# Designing a minibinder for a lipocalin-like protein

This site on the lipocalin-like domain-containing protein of *Owenweeksia hongkongensis* mixes greasy side chains with charged groups and loop backbone. A binder must cover the former without stranding the latter away from water or a partner.

Target sequence: MGKYFLSIFLLITGNSIIAQVDIELLHKRWTQAFLNDSNAVVPIGLTRGGLDHIIFSEDGELTFEGAPMCGIGLNYYGDWALNSKDSILTLRYTSKQDIFSGESQIDETEVYKIEKLSPTNLILSELNSKDPRRLSWLYESK

Starting binder, 76 residues: SKVSPSMVRFIEYMTQRHFEFLKRYIEKYGEDGEITFILNGVVVILRVDDDGNIVVRMRYVDEPEESAQELRLSEQ

Here is the predicted structure of the unmutated complex.
Amino acid sequence: MGKYFLSIFLLITGNSIIAQVDIELLHKRWTQAFLNDSNAVVPIGLTRGGLDHIIFSEDGELTFEGAPMCGIGLNYYGDWALNSKDSILTLRYTSKQDIFSGESQIDETEVYKIEKLSPTNLILSELNSKDPRRLSWLYESK
Amino acid sequence: SKVSPSMVRFIEYMTQRHFEFLKRYIEKYGEDGEITFILNGVVVILRVDDDGNIVVRMRYVDEPEESAQELRLSEQ
């Protein structure tokens, strides 16, 4: 009796339990955050300048609004793709705009594992590094 | 006391992520060749040295200047 129902449950759980990243949660304007020594995502308090933002548009467009701690003026544009089964996020930058050089064409790719995605938290880790950096982003409602 | 390791890694990442932009920004807008931020209670001072590296000094705002840590970062 007990040995027969285990097979059916395993098939269901195998199909249902493989966590997939919920792509709908990505469609936001994310604000750069800090991952502290306790692995908590913490807002960055800056007294001047701006924070980076990243936007994953529903149509596959990627916008990185760079405001490297000292000011606004560095944007990257391109496209993004999600392998939701493997939780792999690929970012391809095809142009940039900065206040010194204006617009230029680029071809830069970044590949991340999504380690956490919730309505408010996004944690990414680099896939191609022996000491992968973990980057964190916050979504704050108004 | 020393700035936490995760904060040091974050400041290093941000500086290297935007290296050429920050170098130009410091050179054009720096006060006496330096720019200063305060980032979650950490004072961060950036300057460009004679070799074109970005030198980053960091300390907690409530610590004395002699406790500051320094990184010398080159473009990656």

All structures and binding effects described here come from computation rather than measurement. Each variant is compared with the reference, the best design so far. Mutations are always in the binder.

## 1. Ser6Asp and Arg24Tyr

Here Ser6Asp with Arg24Tyr is examined. Predicted binding is diminished. In the first helix, Asp6 replaces serine's hydrogen bond to the side chain of target Asp37 with a likely charge repulsion. Tyr24 still touches target Phe100 but loses arginine's bond to Ser101.

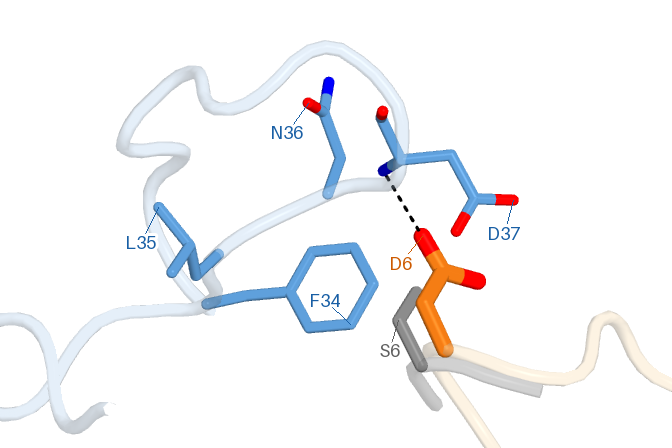
Ser6Asp beside target Phe34, Asn36 and Asp37, with the old side chain gray, the new one orange and target residues blue. Throughout, dashed lines are the polar contacts of just the one model drawn; a bond that most other predictions lack is treated as absent in the text.

## 2. Arg24Ala and Tyr25His

The binder is changed by Arg24Ala and Tyr25His, with no net effect on predicted binding. Both helix positions still meet target Phe100, and His25 preserves the hydrogen bond to the target's Cys70 backbone. The lost bond to target Ser101 seems dispensable.

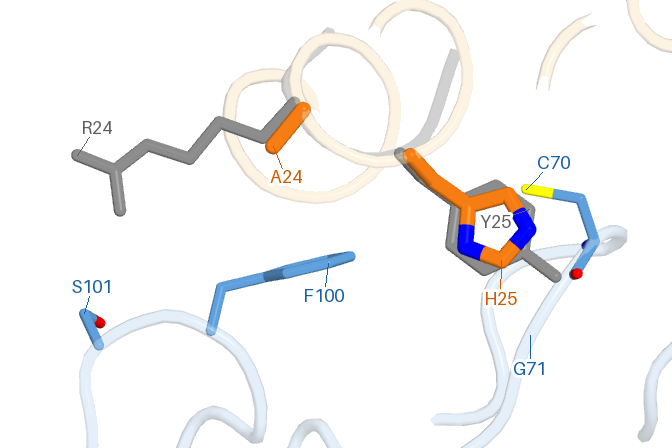
Arg24Ala and Tyr25His near target Cys70, Phe100 and Ser101.

## 3. Met7Tyr and Asn40Leu

For the Met7Tyr, Asn40Leu variant, binding is expected to deteriorate. Tyr7 rests on target Phe34 as methionine does. In a binder loop, Leu40 adds contact with that ring but gives up asparagine's hydrogen bonds to the target backbone at Pro43 and Gly45. Either mutation could be responsible.

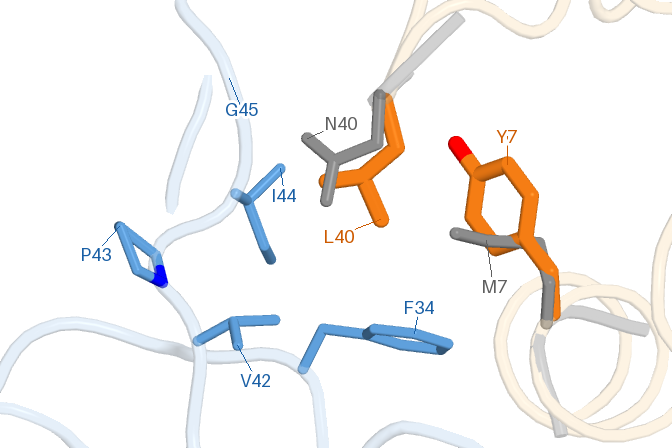
Met7Tyr and Asn40Leu with target Phe34, Pro43, Ile44 and Gly45.

## 4. Tyr13Phe and Ile35Leu

The Tyr13Phe, Ile35Leu variant looks, as modelled, like neither a better nor a worse binder than the reference. Phe13 stays against target Arg133 and Leu135, suggesting that the hydroxyl is unnecessary. Leu35, in the first strand, retains contact with target Cys70.

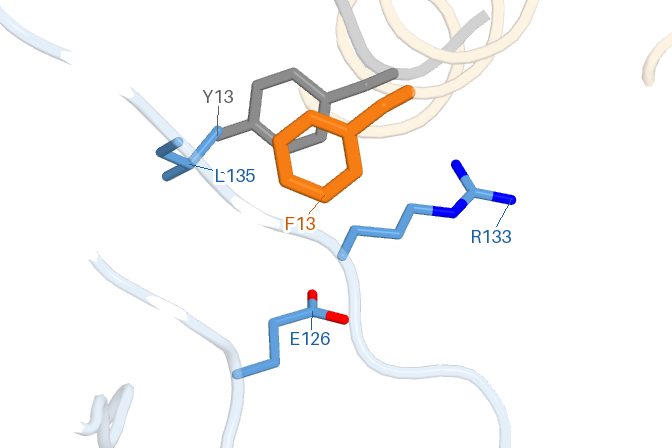
Tyr13Phe beside target Glu126, Arg133 and Leu135.

## 5. Arg17Glu and Lys28Arg

Here Arg17Glu is examined with Lys28Arg. Predicted binding is greatly diminished, and no reliable complex emerges. In the reference helix, Arg17 forms a salt bridge with target Glu110, while Lys28 leans on target Phe100. Setting acid against acid is the likelier cause, since Lys28Arg conserves charge.

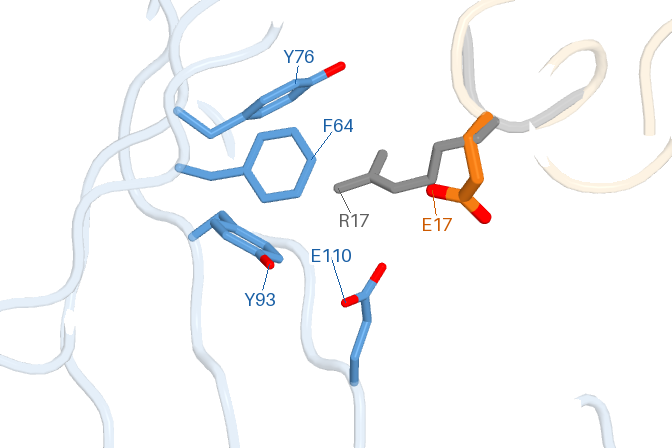
Arg17Glu laid onto the reference pose, near target Phe64 and Glu110.

## 6. Ser6Ala and Met14Lys

Ser6Ala and Met14Lys alter the binder, and no net change in computed binding follows. Ala6 forfeits the hydroxyl's bonds to target Asp37. Lys14 trades packing on target Gln32 and Met69 for a salt bridge to Asp52 and hydrogen bonds to Gln32 and the Ala67 backbone. Gains and losses may cancel.

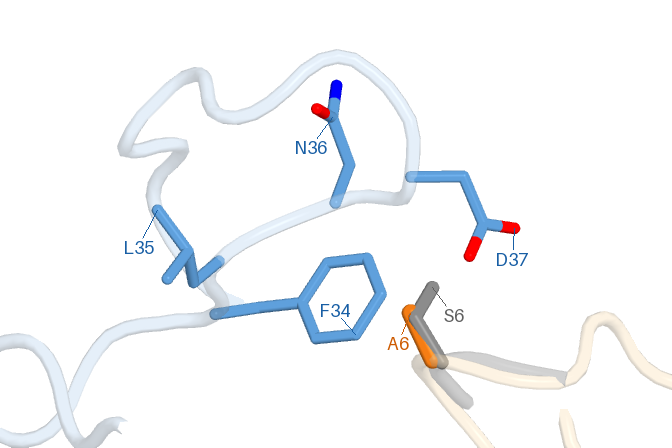
Ser6Ala next to target Phe34, Asn36 and Asp37.

## 7. Arg9His and Gln76Asp

With Arg9His and Gln76Asp, predicted binding deteriorates. His9 settles against target Arg133, which the original arginine only grazes, and the binder's terminal residue finds no lasting partner in either form. Hydrogen bonds from binder Tyr25 and Asn40 disappear, but the local contacts offer no clear explanation.

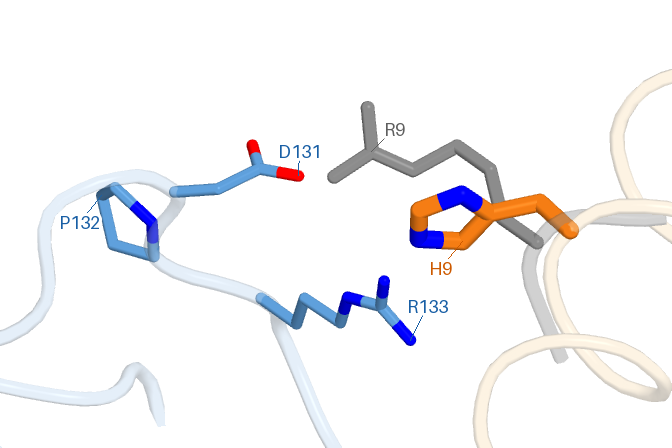
Arg9His near target Asp131, Pro132 and Arg133.

## 8. Phe10Arg and Phe37Tyr

The Phe10Arg, Phe37Tyr variant is predicted to be a far worse binder than the reference and cannot be placed with confidence. Phe10 normally nestles among target Gln32, Phe34 and Ile44, and Phe37 covers target Met69 and Cys70. Charge or added polarity plausibly suits these largely nonpolar patches poorly.

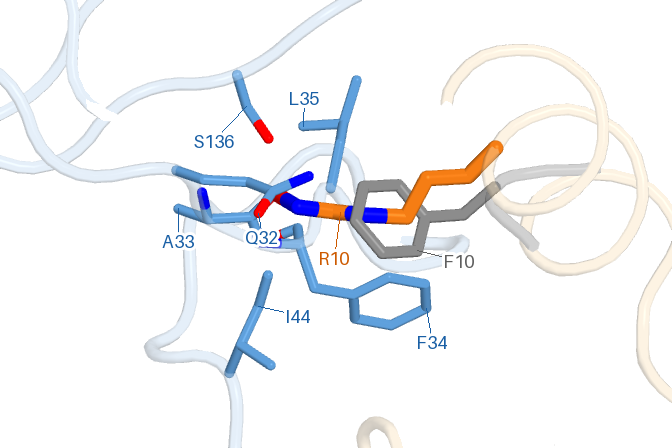
Phe10Arg among target Gln32, Phe34 and Ile44.

## 9. Met7Phe and His18Asn

Here Met7Phe with His18Asn is examined. Predicted binding is enhanced, and this variant becomes the reference. Phe7 brings an aromatic ring to the existing contact with target Phe34. The smaller Asn18 keeps target Pro68 but releases Phe64, Leu74 and a hydrogen bond to Asp52. Meanwhile, binder Ile38 gains a backbone hydrogen bond with target Arg48. Ring packing or extended strand pairing may help, though neither mutation is tested alone.

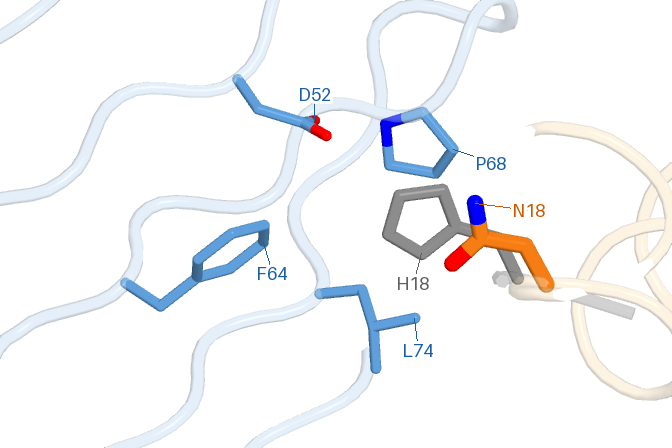
His18Asn with target Asp52, Phe64, Pro68 and Leu74.

## 10. Pro5Val and Ile38Ala

The binder is changed by Pro5Val and Ile38Ala. Severe impairment of binding is predicted, with no dependable pose. Pro5 only brushes target Asp37, whereas Ile38 lies against target Thr47 and Arg48 and pairs with their backbone. Alanine offers less surface and favors strands less, although losing proline could also disturb the start of the helix.

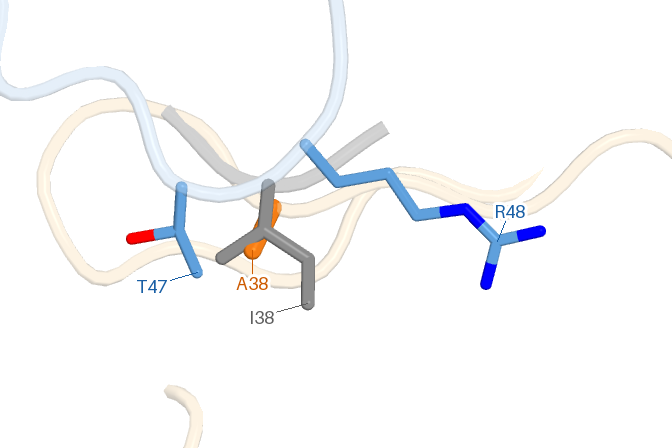
Ile38Ala laid onto the reference pose beside target Thr47 and Arg48.

## 11. Met14Gln and Phe37Trp

For the Met14Gln, Phe37Trp variant, predicted binding persists essentially unchanged. Gln14 turns packing on target Gln32 into a hydrogen bond. Trp37 keeps target Met69, leaves Cys70, reaches Leu46 and Gly49, and bonds to the Gly50 backbone. A larger ring apparently fits, without evident benefit.

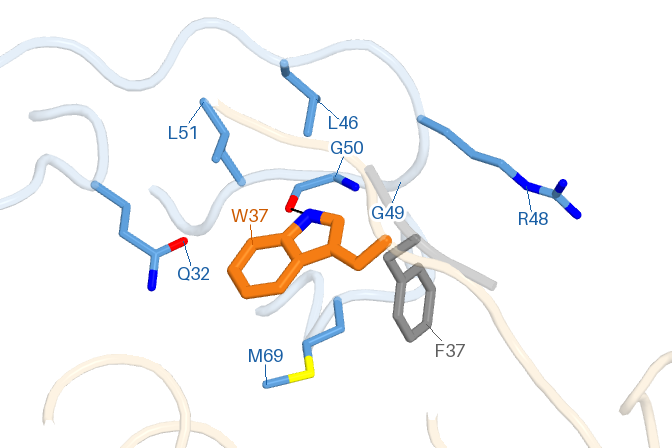
Phe37Trp among target Leu46, Gly49, Gly50 and Met69.

## 12. Met14His and Leu46Ala

The Met14His, Leu46Ala variant looks like a worse binder than the reference in the model. His14 merely skims target Gln32, where methionine packs. In the binder's second strand, Ala46 loses a faint contact with target Met69. Looser packing, at the interface or within the binder, may be the cause.

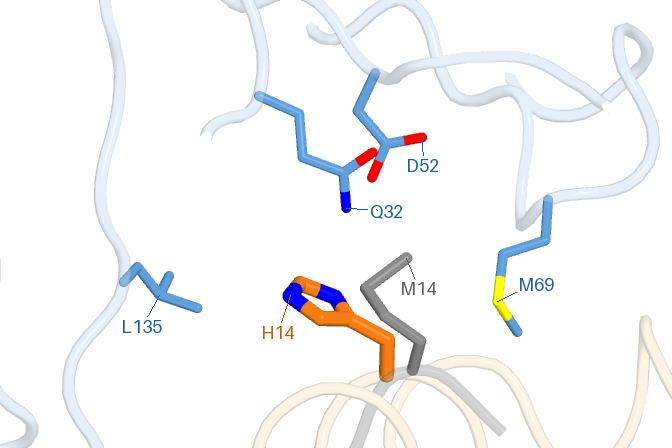
Met14His near target Gln32, Asp52, Met69 and Leu135.

## 13. Tyr25Leu and Tyr29Phe

Here Tyr25Leu is examined with Tyr29Phe. Computed binding is enhanced, and both mutations enter the reference. Leu25 retains tyrosine's contacts with target Cys70, Ile72 and Phe100, while Phe29 extends from target Phe100 to Ile99 as well. Shedding hydroxyls probably matches this end of the helix better to the greasy loops opposite.

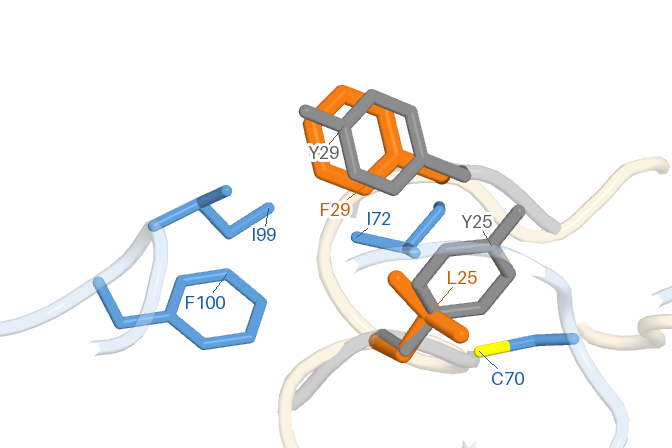
Tyr25Leu and Tyr29Phe against target Cys70, Ile72, Ile99 and Phe100.

## 14. Val3Ile and Thr15Ile

Val3Ile and Thr15Ile are introduced, and a large impairment of predicted binding follows. Neither isoleucine engages the target steadily, and the original residues offer only Thr15's glancing contact with target Met69. Binder Phe21 and Leu25 lose target Ile72, but the contacts leave the size of the drop unexplained.

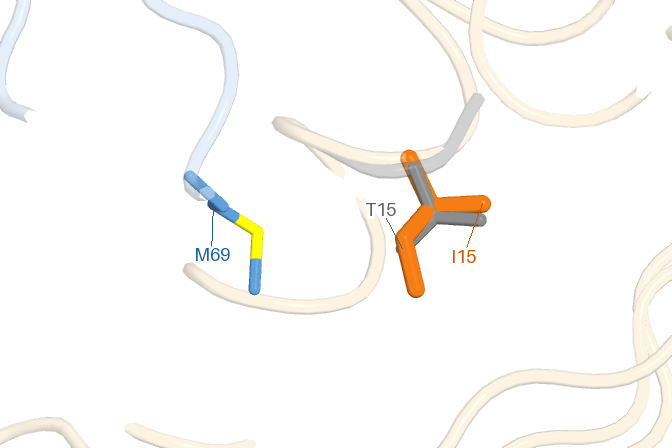
Thr15Ile near target Met69.

## 15. Arg17Met and Leu39Glu

With Arg17Met and Leu39Glu, binding is expected to deteriorate sharply, and no convincing complex is found. Methionine cannot maintain the salt bridge to target Glu110. Glutamate puts a charge where Leu39 sits among target Ile44, Leu46 and Met69. Either change could be costly.

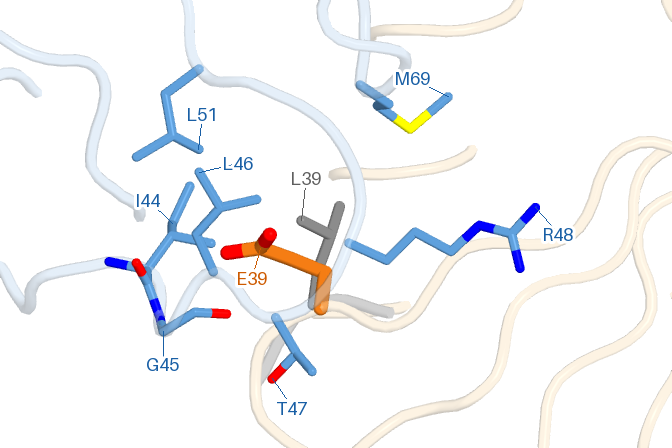
Leu39Glu laid onto the reference pose among target Ile44, Leu46 and Met69.

## 16. Tyr13Trp and Phe37Arg

The Tyr13Trp, Phe37Arg variant is modelled as a far worse binder than the reference. Trp13 keeps target Arg133 and Leu135. Arg37 retains target Met69 and bonds to the Gly50 backbone but leaves Cys70, and binder Met14 loses its packing. Since tryptophan at position 37 makes a similar trade without net harm in variant 11, arginine's charge is a plausible culprit.

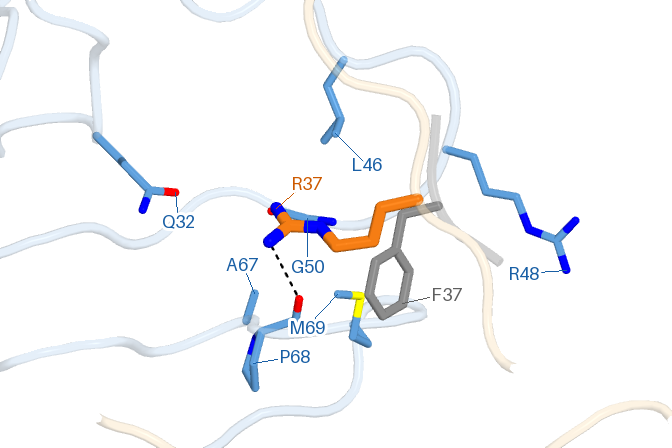
Phe37Arg near target Leu46, Gly50 and Met69.

## 17. Phe7Tyr and Glu12Gln

Here Phe7Tyr with Glu12Gln is examined. Predicted binding is greatly diminished. Tyr7 still meets target Phe34, and Gln12 loses glutamate's marginal contact with target Arg133. A poorly accommodated hydroxyl or lost charge attraction might contribute, but such small contact changes explain little.

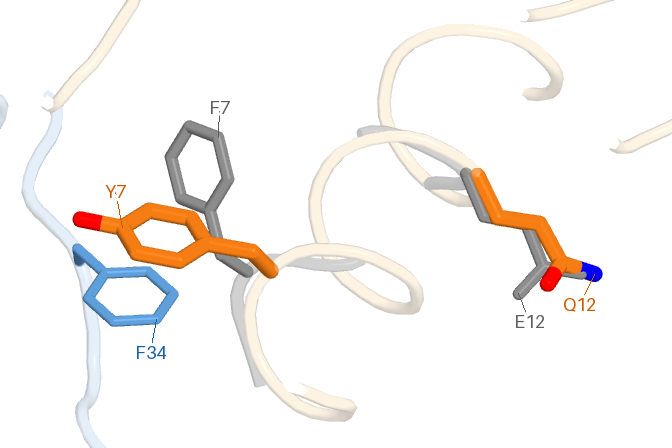
The Phe7Tyr, Glu12Gln variant with target Phe34.

## What this target wants

The best design is variant 13, carrying Met7Phe, His18Asn, Tyr25Leu and Tyr29Phe. It is predicted to bind far better than the starting design, with a confidently modelled interface.

Final sequence: SKVSPSFVRFIEYMTQRNFEFLKRLIEKFGEDGEITFILNGVVVILRVDDDGNIVVRMRYVDEPEESAQELRLSEQ

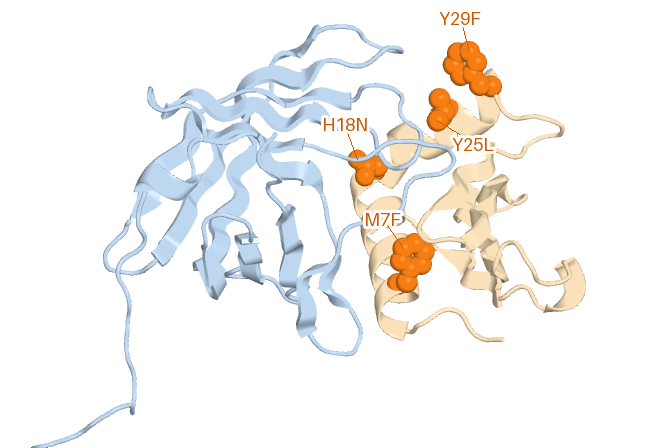
The final complex, with the target pale blue, the binder pale orange and the mutated side chains as orange spheres.

The predictions favor a helix with nonpolar contacts at both ends: Phe7 and Phe10 against target Phe34, and Phe21, Leu25 and Phe29 around target Ile72, Ile99 and Phe100. Between them, Arg17 pairs with target Glu110 and a compact Asn18 meets target Pro68. Alongside, they favor a strand with an aromatic residue at 37 and hydrophobic Ile38 and Leu39, paired with the target backbone at Thr47 and Arg48, followed by Asn40 bonding to target Gly45.

Binder positions 13, 14, 24 and 35 tolerate some substitution. Because mutations come in pairs, individual warnings are inferences, but the predictions argue against acids facing target Asp37 or Glu110, charges at binder positions 10, 37 and 39, tyrosine at 7, and trimming Ile38.